# Mutations in a minibinder against inosine-5'-monophosphate dehydrogenase

The target is inosine-5'-monophosphate dehydrogenase from Clostridia.

Target sequence: MILARDIMTTDVVVVHPEDPVGDVVKLFLEKGITCAVVVDQKGKLQGIVTDGDIMAAIRQRRPVYVDLFNSVFVLEDTSDLNAKIKTLTSRPVKEIMTRKVITANEEATIAEVAGLMTDHRIKQVPITSQDRLVGLVRRHDIVQAVARNTP

Starting binder sequence: DEDPLSEKQQKAVELFNSLLKEVEENPEKSFKEILEEYLEKYSDDEDLKEILEKIIKVWDKNGGDDEDAIDFLFLAVLYFMIEELNQ

The predicted pose of the binder on its target:
């Protein structure tokens, strides 16, 4: 029986609710990650932010999305692109993060964690012990664990 | 007028626009295949090569899921625009 704690990463990348979105973008590309857990100053779980969350939040703010998309992908009116990027990336993480985070206990089986991913259409599950963040399991981690243990 | 794109930013915008079109027009190709073709195509341009090598590395490390390619591409362009602004 393989448990979440057996495959989770314990060096979980965290950010804080007041951090600008631009810092998260830099962190994602520099660390080669697509997910960070949002914690307060005491380490209490506040949310999760993913590359998809950033994109979804941008799309929901249609005037900014339309202006930025046209400038970058249609090559239309690029004179203000740097200003649009600064406006987009100055917003705090708390405005875009997912607040209702689906978590699993460290003693959950990988089948149970995979079930949460399917049921909630998510690719990452923070792992807790007594309401404290202790790790993160990604879909990729489960795939690798199954591959290593396939007879 | 206020902050015109640098030459490096303009190249990045054109690269990412080209990648977006390639992804949309070639649904049977994986995003990894497209990135590797672009890396070979632009191997003589050090700026574009550097960009492509970085995004391939990040894509591979996260076990890239092709349904996420467009979101990833948008985040990558933001990163490179921000990085250039800070120089």
């Amino acid at each position: 029986m393989i448990l979440a704690r057996d495959i989770m990463t314990t060096d979980v990348v965290v950010v804080h609710p007041e951090d600008p979105v631009g810092d998260v973008v830099k962190l994602f590309l520099e660390k080669g990650i697509t997910c960070a857990v949002v914690v307060d100053q005491k380490g209490k779980l506040q949310g999760i932010v993913t590359d998809g969350d950033i994109m979804a939040a941008i799309r929901q703010r249609r005037p900014v999305y339309v202006d930025l998309f046209n400038s970058v992908f249609v090559l239309e009116d690029t004179s203000d692109l740097n200003a649009k990027i600064k406006t987009l990336t100055s917003r705090p993480v708390k405005e875009i993060m997912t607040r209702k985070v689906i978590t699993a206990n460290e003693e959950a089986t990988i089948a149970e964690v995979a079930g949460l991913m399917t049921d909630h259409r998510i690719k990452q599950v923070p792992i807790t012990s007594q309401d404290r963040l202790v790790g993160l399991v990604r879909r990729h981690d489960i795939v690798q664990a199954v591959a290593r243990n396939t007879p | 007028d206020e902050d015109p794109l640098s030459e490096k930013q303009q190249k990045a915008v054109e690269l990412f626009n080209s990648l977006l079109k390639e992804v949309e027009e070639n649904p049977e190709k994986s995003f990894k295949e497209i990135l590797e073709e672009y890396l070979e195509k632009y191997s003589d341009d050090e700026d574009l090569k550097e960009i492509l090598e970085k995004i391939i590395k990040v894509w591979d490390k996260n076990g890239g899921d092709d349904e996420d390619a467009i979101d990833f591409l948008f985040l990558a362009v933001l990163y490179f625009m921000i990085e250039e602004l800070n120089q």

All structures and binding effects described here are computed, not measured.

1. With Glu7Pro, Lys57Arg and Val58Leu installed, the design is predicted to bind about as well as the starting sequence, which remains the parent, or best design so far. Binder positions 7 and 57 make no lasting contact before or after. In helix 3, Leu58 keeps valine's contact with target Leu29 but not Gly32, while binder Lys61 shifts its hydrogen bond from the backbone of target Lys31 to that of Glu30.

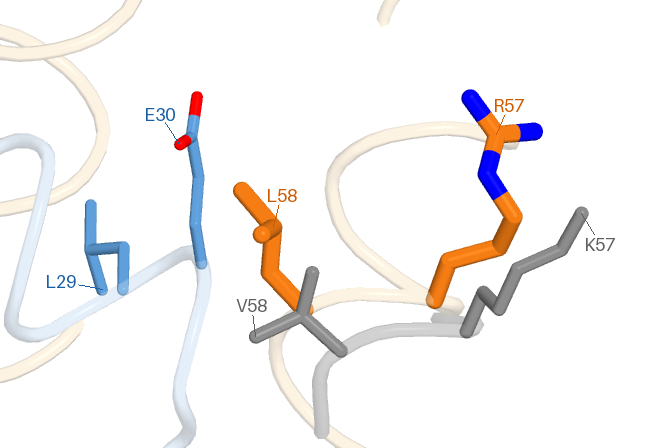
Val58Leu and Lys57Arg near target Leu29 and Glu30, with the old binder superimposed on the new pose, old side chains gray, new ones orange and target residues blue. These views use one predicted model apiece and draw its polar contacts as dashes; the discussion ignores those that don't recur across predictions.

2. Given Lys54Arg and Glu67Ile, binding is expected to diminish, and the parent stands. Binder Lys54 only grazes the target, and Arg54 finds no stable partner. In helix 4, Ile67 touches target Thr34 but forfeits glutamate's salt bridge to target Lys123. Binder Asp65 and Asp68 also lose their bridges to target Arg139 and Lys123, respectively, so weaker charge pairing is a plausible cause.

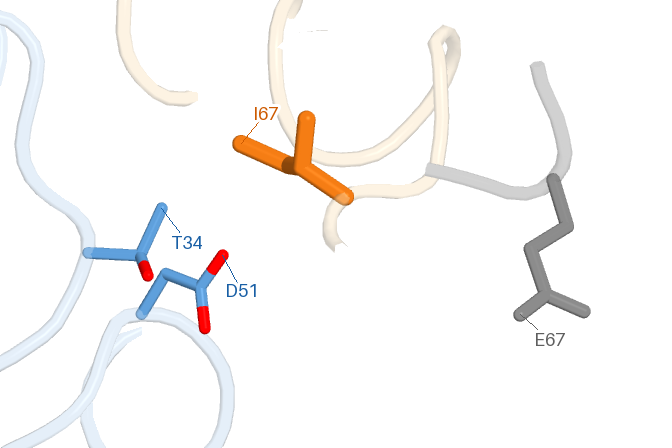
Glu67Ile with target Thr34 and Asp51, the old binder superimposed on the new pose.

3. Due to Glu67Leu, Asp68Ala and Leu78His, the modelled interaction is severely undermined, and the variant is dropped. In the parent, both acids pair with target Lys123, and Leu78 rests against target Leu88. The variant cannot be placed reliably, so its contacts are unknown. Removing the charges and putting a polar ring in a hydrophobic contact could each do harm.

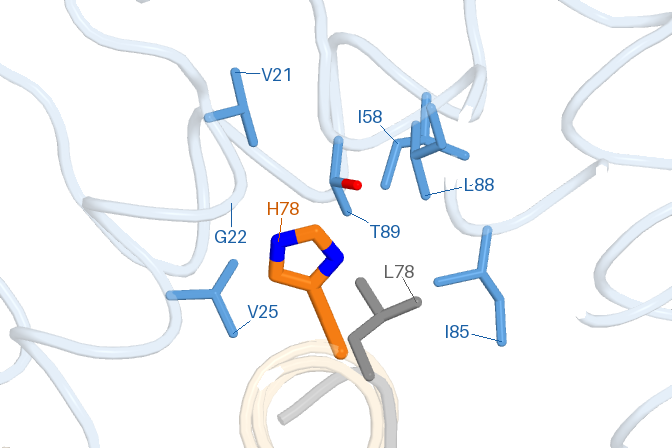
Leu78His overlaid on the parent's pose, with target Val21, Gly22, Val25, Ile58, Ile85, Leu88 and Thr89.

4. If the binder takes on Asp3Asn, its predicted engagement with the target is preserved, and the parent is kept. This loop residue gives up its salt bridge to target Lys86 and its packing against target Asn82, but its backbone still hydrogen-bonds to Asn82. The negative charge therefore seems dispensable.

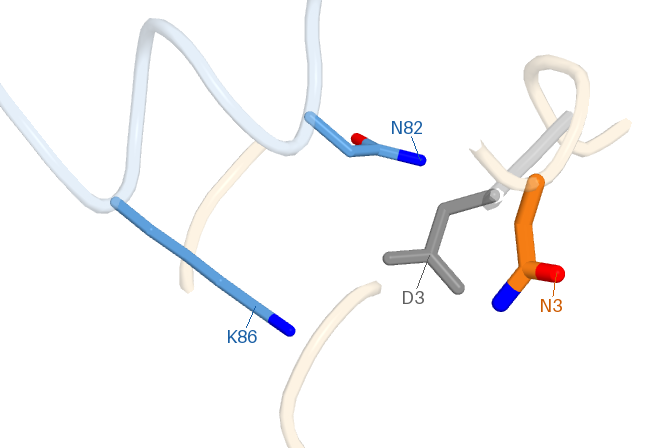
Asp3Asn with target Asn82 and Lys86.

5. Ile70Val is computed to be binding-neutral and is not carried forward. Neither side chain at this helix 4 position holds a contact with the target, which may be why losing a methyl group matters little. Elsewhere, binder Leu78 reaches target Ile85 as binder Val13 leaves target Leu75.

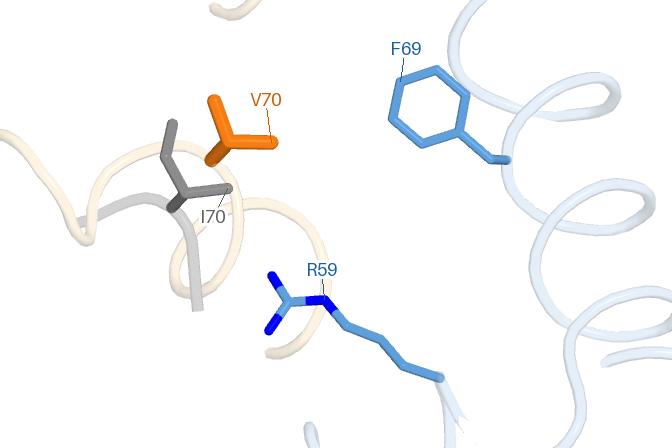
Ile70Val with target Arg59 and Phe69.

6. With Lys57Arg installed, the design is predicted to be an equivalent binder, so the parent is unchanged. The exchange conserves a positive charge on helix 3, and neither residue engages the target steadily. A new contact between binder Leu75 and target Met55 brings no evident benefit.

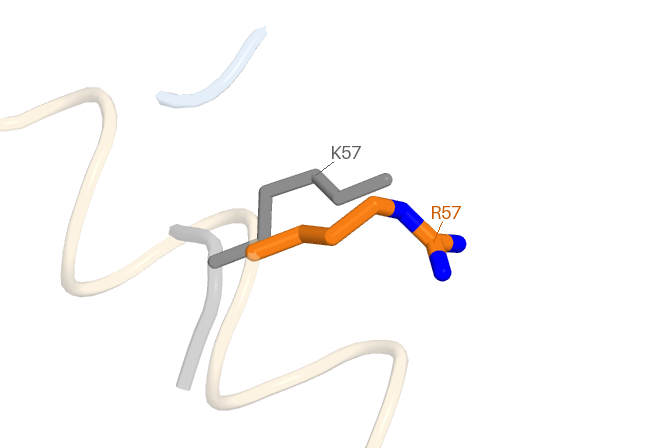
Lys57Arg, with no target residue near enough to draw.

7. Given Lys57Arg, Val58Leu and Asp71Lys, binding is expected to improve, and this variant becomes the parent. Binder Arg57 remains unengaged, and Leu58 lies against target Leu29. In helix 4, Lys71 trades aspartate's salt bridge with target Arg59 for one with target Asp51, packing against that residue as well as Met55. Lysine's long chain and terminal charge appear to suit this mixed surface. The other two mutations brought no gain in trial 1, which points toward Asp71Lys, although it is not tested alone.

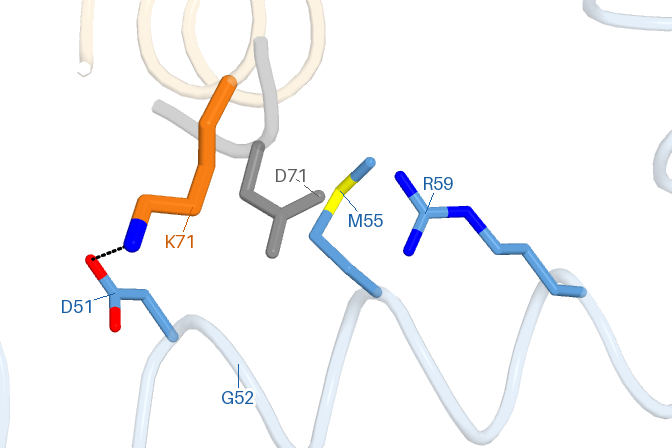
Asp71Lys with target Asp51, Gly52, Met55 and Arg59.

8. Due to Leu5Phe, Lys21Pro and Phe74Tyr, the computed interaction is undermined, and none is retained. Binder Phe74 lies among target Met55, Ile58, Leu68 and Phe73, whereas the more polar Tyr74 meets only Met55 and Phe69. In the binder's loop, Phe5 keeps target Leu81 but exchanges Thr78 for Asn82, which loses its hydrogen bond with binder Gln9. Position 21 makes no steady contact either way, though proline could distort helix 1. These possible costs cannot be separated.

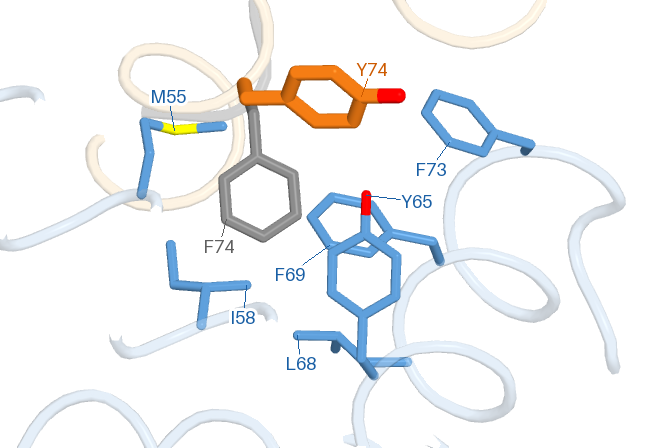
Phe74Tyr with target Met55, Ile58, Tyr65, Leu68, Phe69 and Phe73.

9. The combination of Leu5Ala, Leu75Ile and Tyr79Glu is a large predicted loss for binding and is discarded. In the parent, Leu5 touches target Thr78 and Leu81, Leu75 touches target Leu29, and Tyr79 covers target Lys26, Leu29 and Glu30, hydrogen-bonding to the last. No dependable arrangement emerges for the variant. Lost nonpolar surface and an acid placed near target Glu30 are both possible reasons.

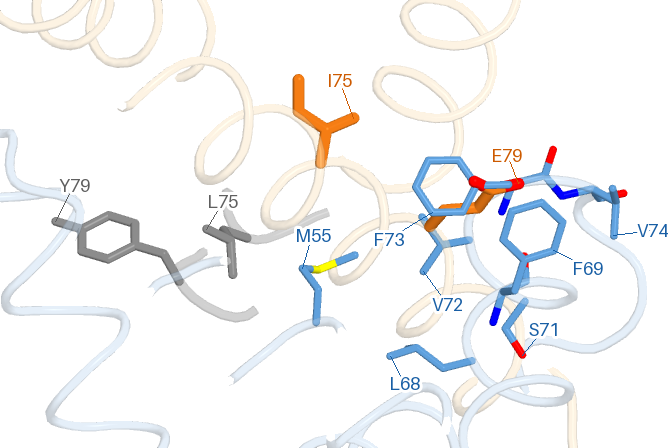
Tyr79Glu and Leu75Ile overlaid on the parent's pose, with target Met55, Leu68, Phe69, Ser71, Val72, Phe73 and Val74.

10. If the binder takes on Gln9Leu, its engagement is expected to be impaired, so the parent stays. Gln9, in helix 1, hydrogen-bonds to target Asn82, which a leucine side chain cannot do. Leu9 finds no substitute contact, and binder Asp3 also loses its hold on Asn82, suggesting that glutamine helps position the neighbouring loop.

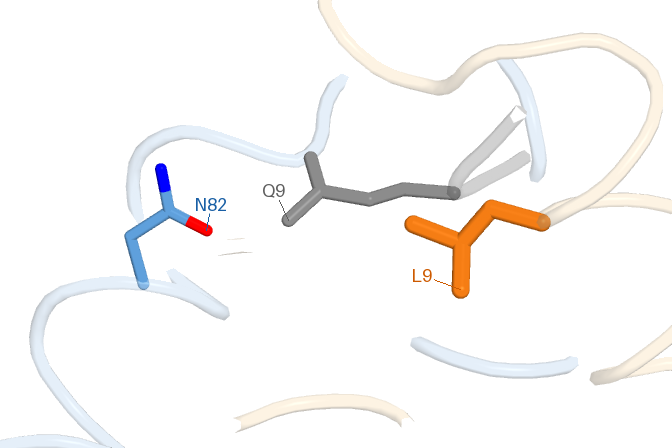
Gln9Leu with target Asn82.

11. With Lys71Ala and Leu75Phe installed, the design is predicted to be a far inferior binder and is set aside. Ala71 loses lysine's contacts with target Asp51 and Met55, including the salt bridge. Phe75 extends beyond leucine's partner, target Leu29, to Val25, Asp51, Ile54 and Met55, yet binder Gln9 and Asn17 lose their hydrogen bonds to the target. The missing charge, a ring bulky enough to shift the binder, or both may be responsible.

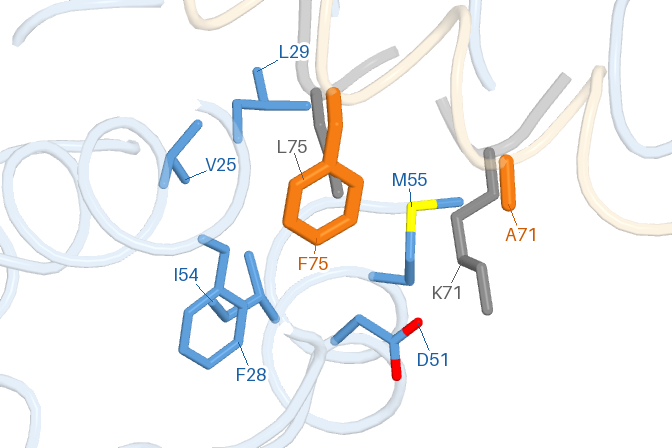
Leu75Phe and Lys71Ala with target Val25, Phe28, Leu29, Asp51, Ile54 and Met55.

12. Given Leu85Met, the expected binding is improved, and the mutation enters the parent. Leu85, near the end of helix 4, has no persistent contact, whereas Met85 settles against target Asn82 and Ile85. The longer, flexible side chain probably reaches a surface that branched leucine cannot. Binder Leu75 also gains contact with target Val25, although binder Glu83 comes near the like-charged target Glu30.

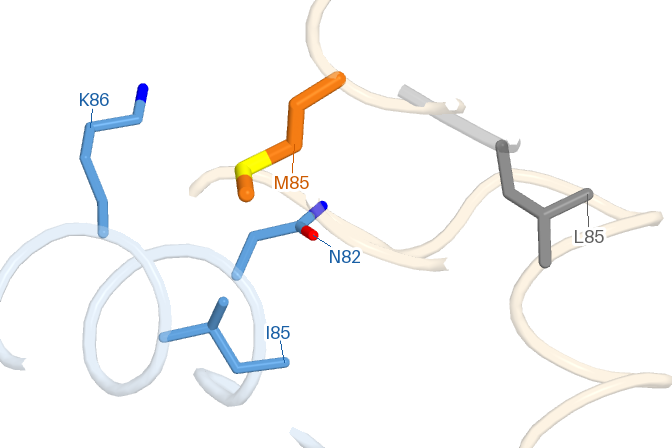
Leu85Met with target Asn82, Ile85 and Lys86, the old binder superimposed on the new pose.

13. Due to Gln9Ser, the modelled interaction is weakened, and glutamine is retained. The hydrogen bond to target Asn82 disappears, and binder Asp3 and Met85 stop packing against that residue. Serine is polar but presumably too short. Taken with Gln9Leu, this suggests that the position needs both reach and a hydrogen-bonding group.

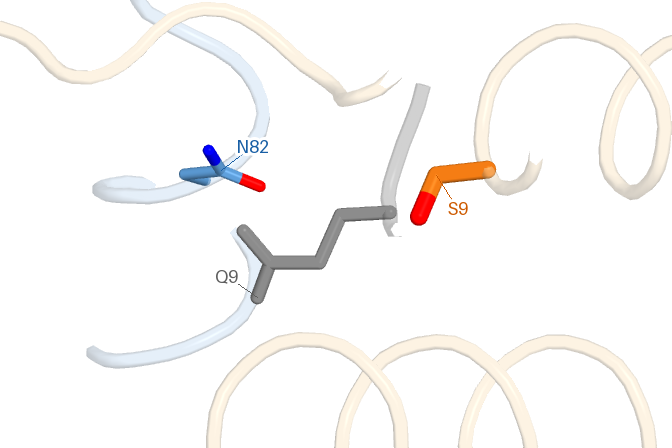
Gln9Ser with target Asn82.

14. If the binder takes on Glu2Ala and Lys61Asn, its predicted engagement is enhanced, and both are carried forward. Ala2 gives up glutamate's hydrogen bond to target Ser79 and sits against target Asp80, where a neutral residue may avoid repulsion. In helix 3, Asn61 bonds to the backbone of target Gly32 instead of Glu30, and its own backbone bonds to target Arg138. Binder Arg57 takes over the bond to the Glu30 backbone. Either mutation could account for the gain.

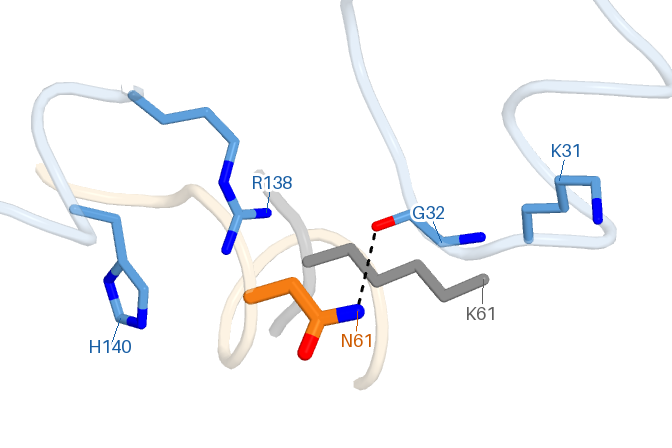
Lys61Asn with target Lys31, Gly32, Arg138 and His140, the old binder superimposed on the new pose.

15. Pro4Ala is predicted to be binding-neutral, and the parent keeps proline. Both residues merely brush target Asn82, and the binder's loop does not seem to depend on proline's rigidity. An added contact between binder Phe16 and target Ser71 makes no clear difference.

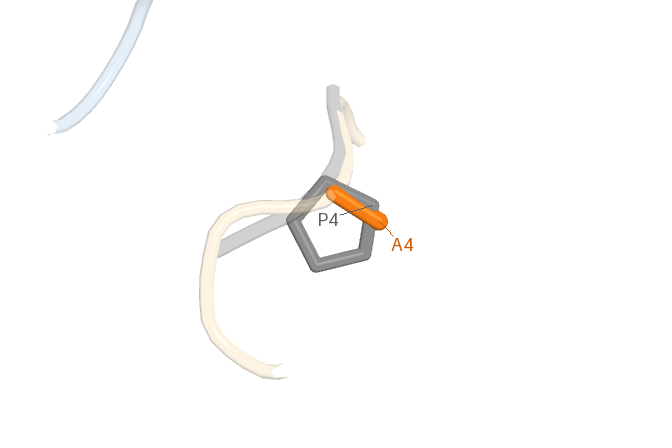
Pro4Ala, with no target residue close enough to show.

16. With Phe72Gln installed, the design is predicted to be a superior binder and becomes the parent. Both side chains lie against target Thr34, so the direct contacts do not explain the gain. Binder Lys71 newly meets target Gly52 and binder Phe74 meets target Ile54, while helix 3 sheds some contacts. Replacing the ring with a slimmer, polar group may let helix 4 seat more favorably.

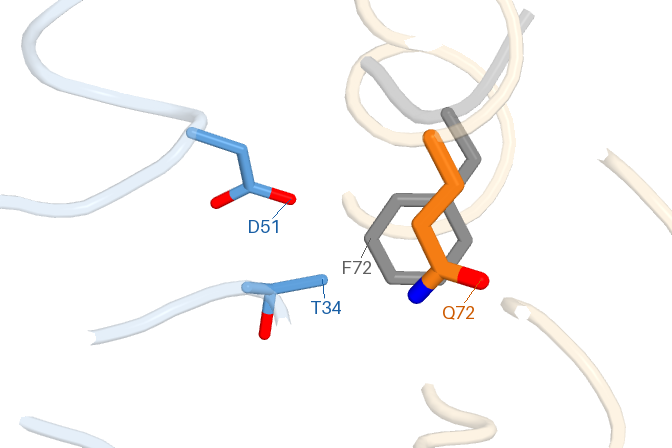
Phe72Gln with target Thr34 and Asp51.

17. Given Tyr79Asn, binding is expected to be greatly diminished, and the parent stands. Tyrosine in helix 4 spans target Val25, Lys26 and Leu29, while asparagine reaches only Leu29. Binder Leu58 also loses target Leu29, and binder Asn61 loses its bond to target Gly32. A small amide apparently cannot replace the broad aromatic surface.

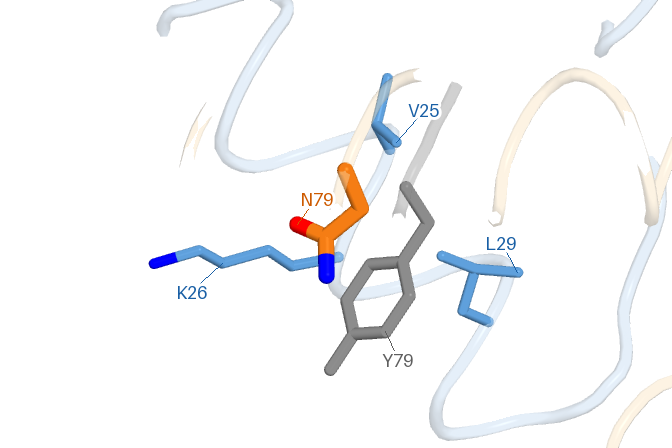
Tyr79Asn with target Val25, Lys26 and Leu29.

The best design overall comes from trial 16 and is predicted to bind far better than the start, with a confidently modelled interface. It carries Glu2Ala, Lys57Arg, Val58Leu, Lys61Asn, Asp71Lys, Phe72Gln and Leu85Met.

Final binder sequence: DADPLSEKQQKAVELFNSLLKEVEENPEKSFKEILEEYLEKYSDDEDLKEILEKIIRLWDNNGGDDEDAIKQLFLAVLYFMIEEMNQ

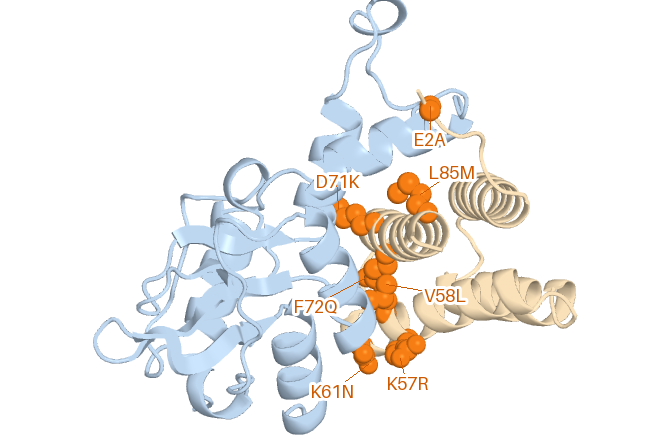
The final complex, with the target pale blue, the binder pale orange and side chains that differ from the start as orange spheres.

For this target, the predictions favor a largely hydrophobic face on helix 4. Binder Phe74 covers target Ile54, Met55 and Ile58, while binder Leu75, Leu78, Tyr79 and Ile82 gather around target Val25. Single mutations support a broad aromatic side chain at binder position 79, flexible methionine at 85 and glutamine over phenylalanine at 72.

Around this face, the predictions favor well-matched polar groups, most clearly binder Gln9 reaching target Asn82. Evidence from combined mutations also supports lysine at binder position 71 beside target Asp51, acidic residues at 65, 67 and 68 near target Lys123, and asparagine at 61 against the backbone of target Gly32, together with alanine at binder position 2. Binder positions 3, 4, 57 and 70 tolerate the modest changes tried.

The predictions disfavor shortening binder Gln9 or making it nonpolar, and replacing Tyr79 with a small polar residue. Less certainly, because the changes come in groups, they disfavor removing the charges at 67, 68 or 71, adding polarity at 74 or 78, and enlarging Leu75, where wider contact accompanies much poorer predicted binding.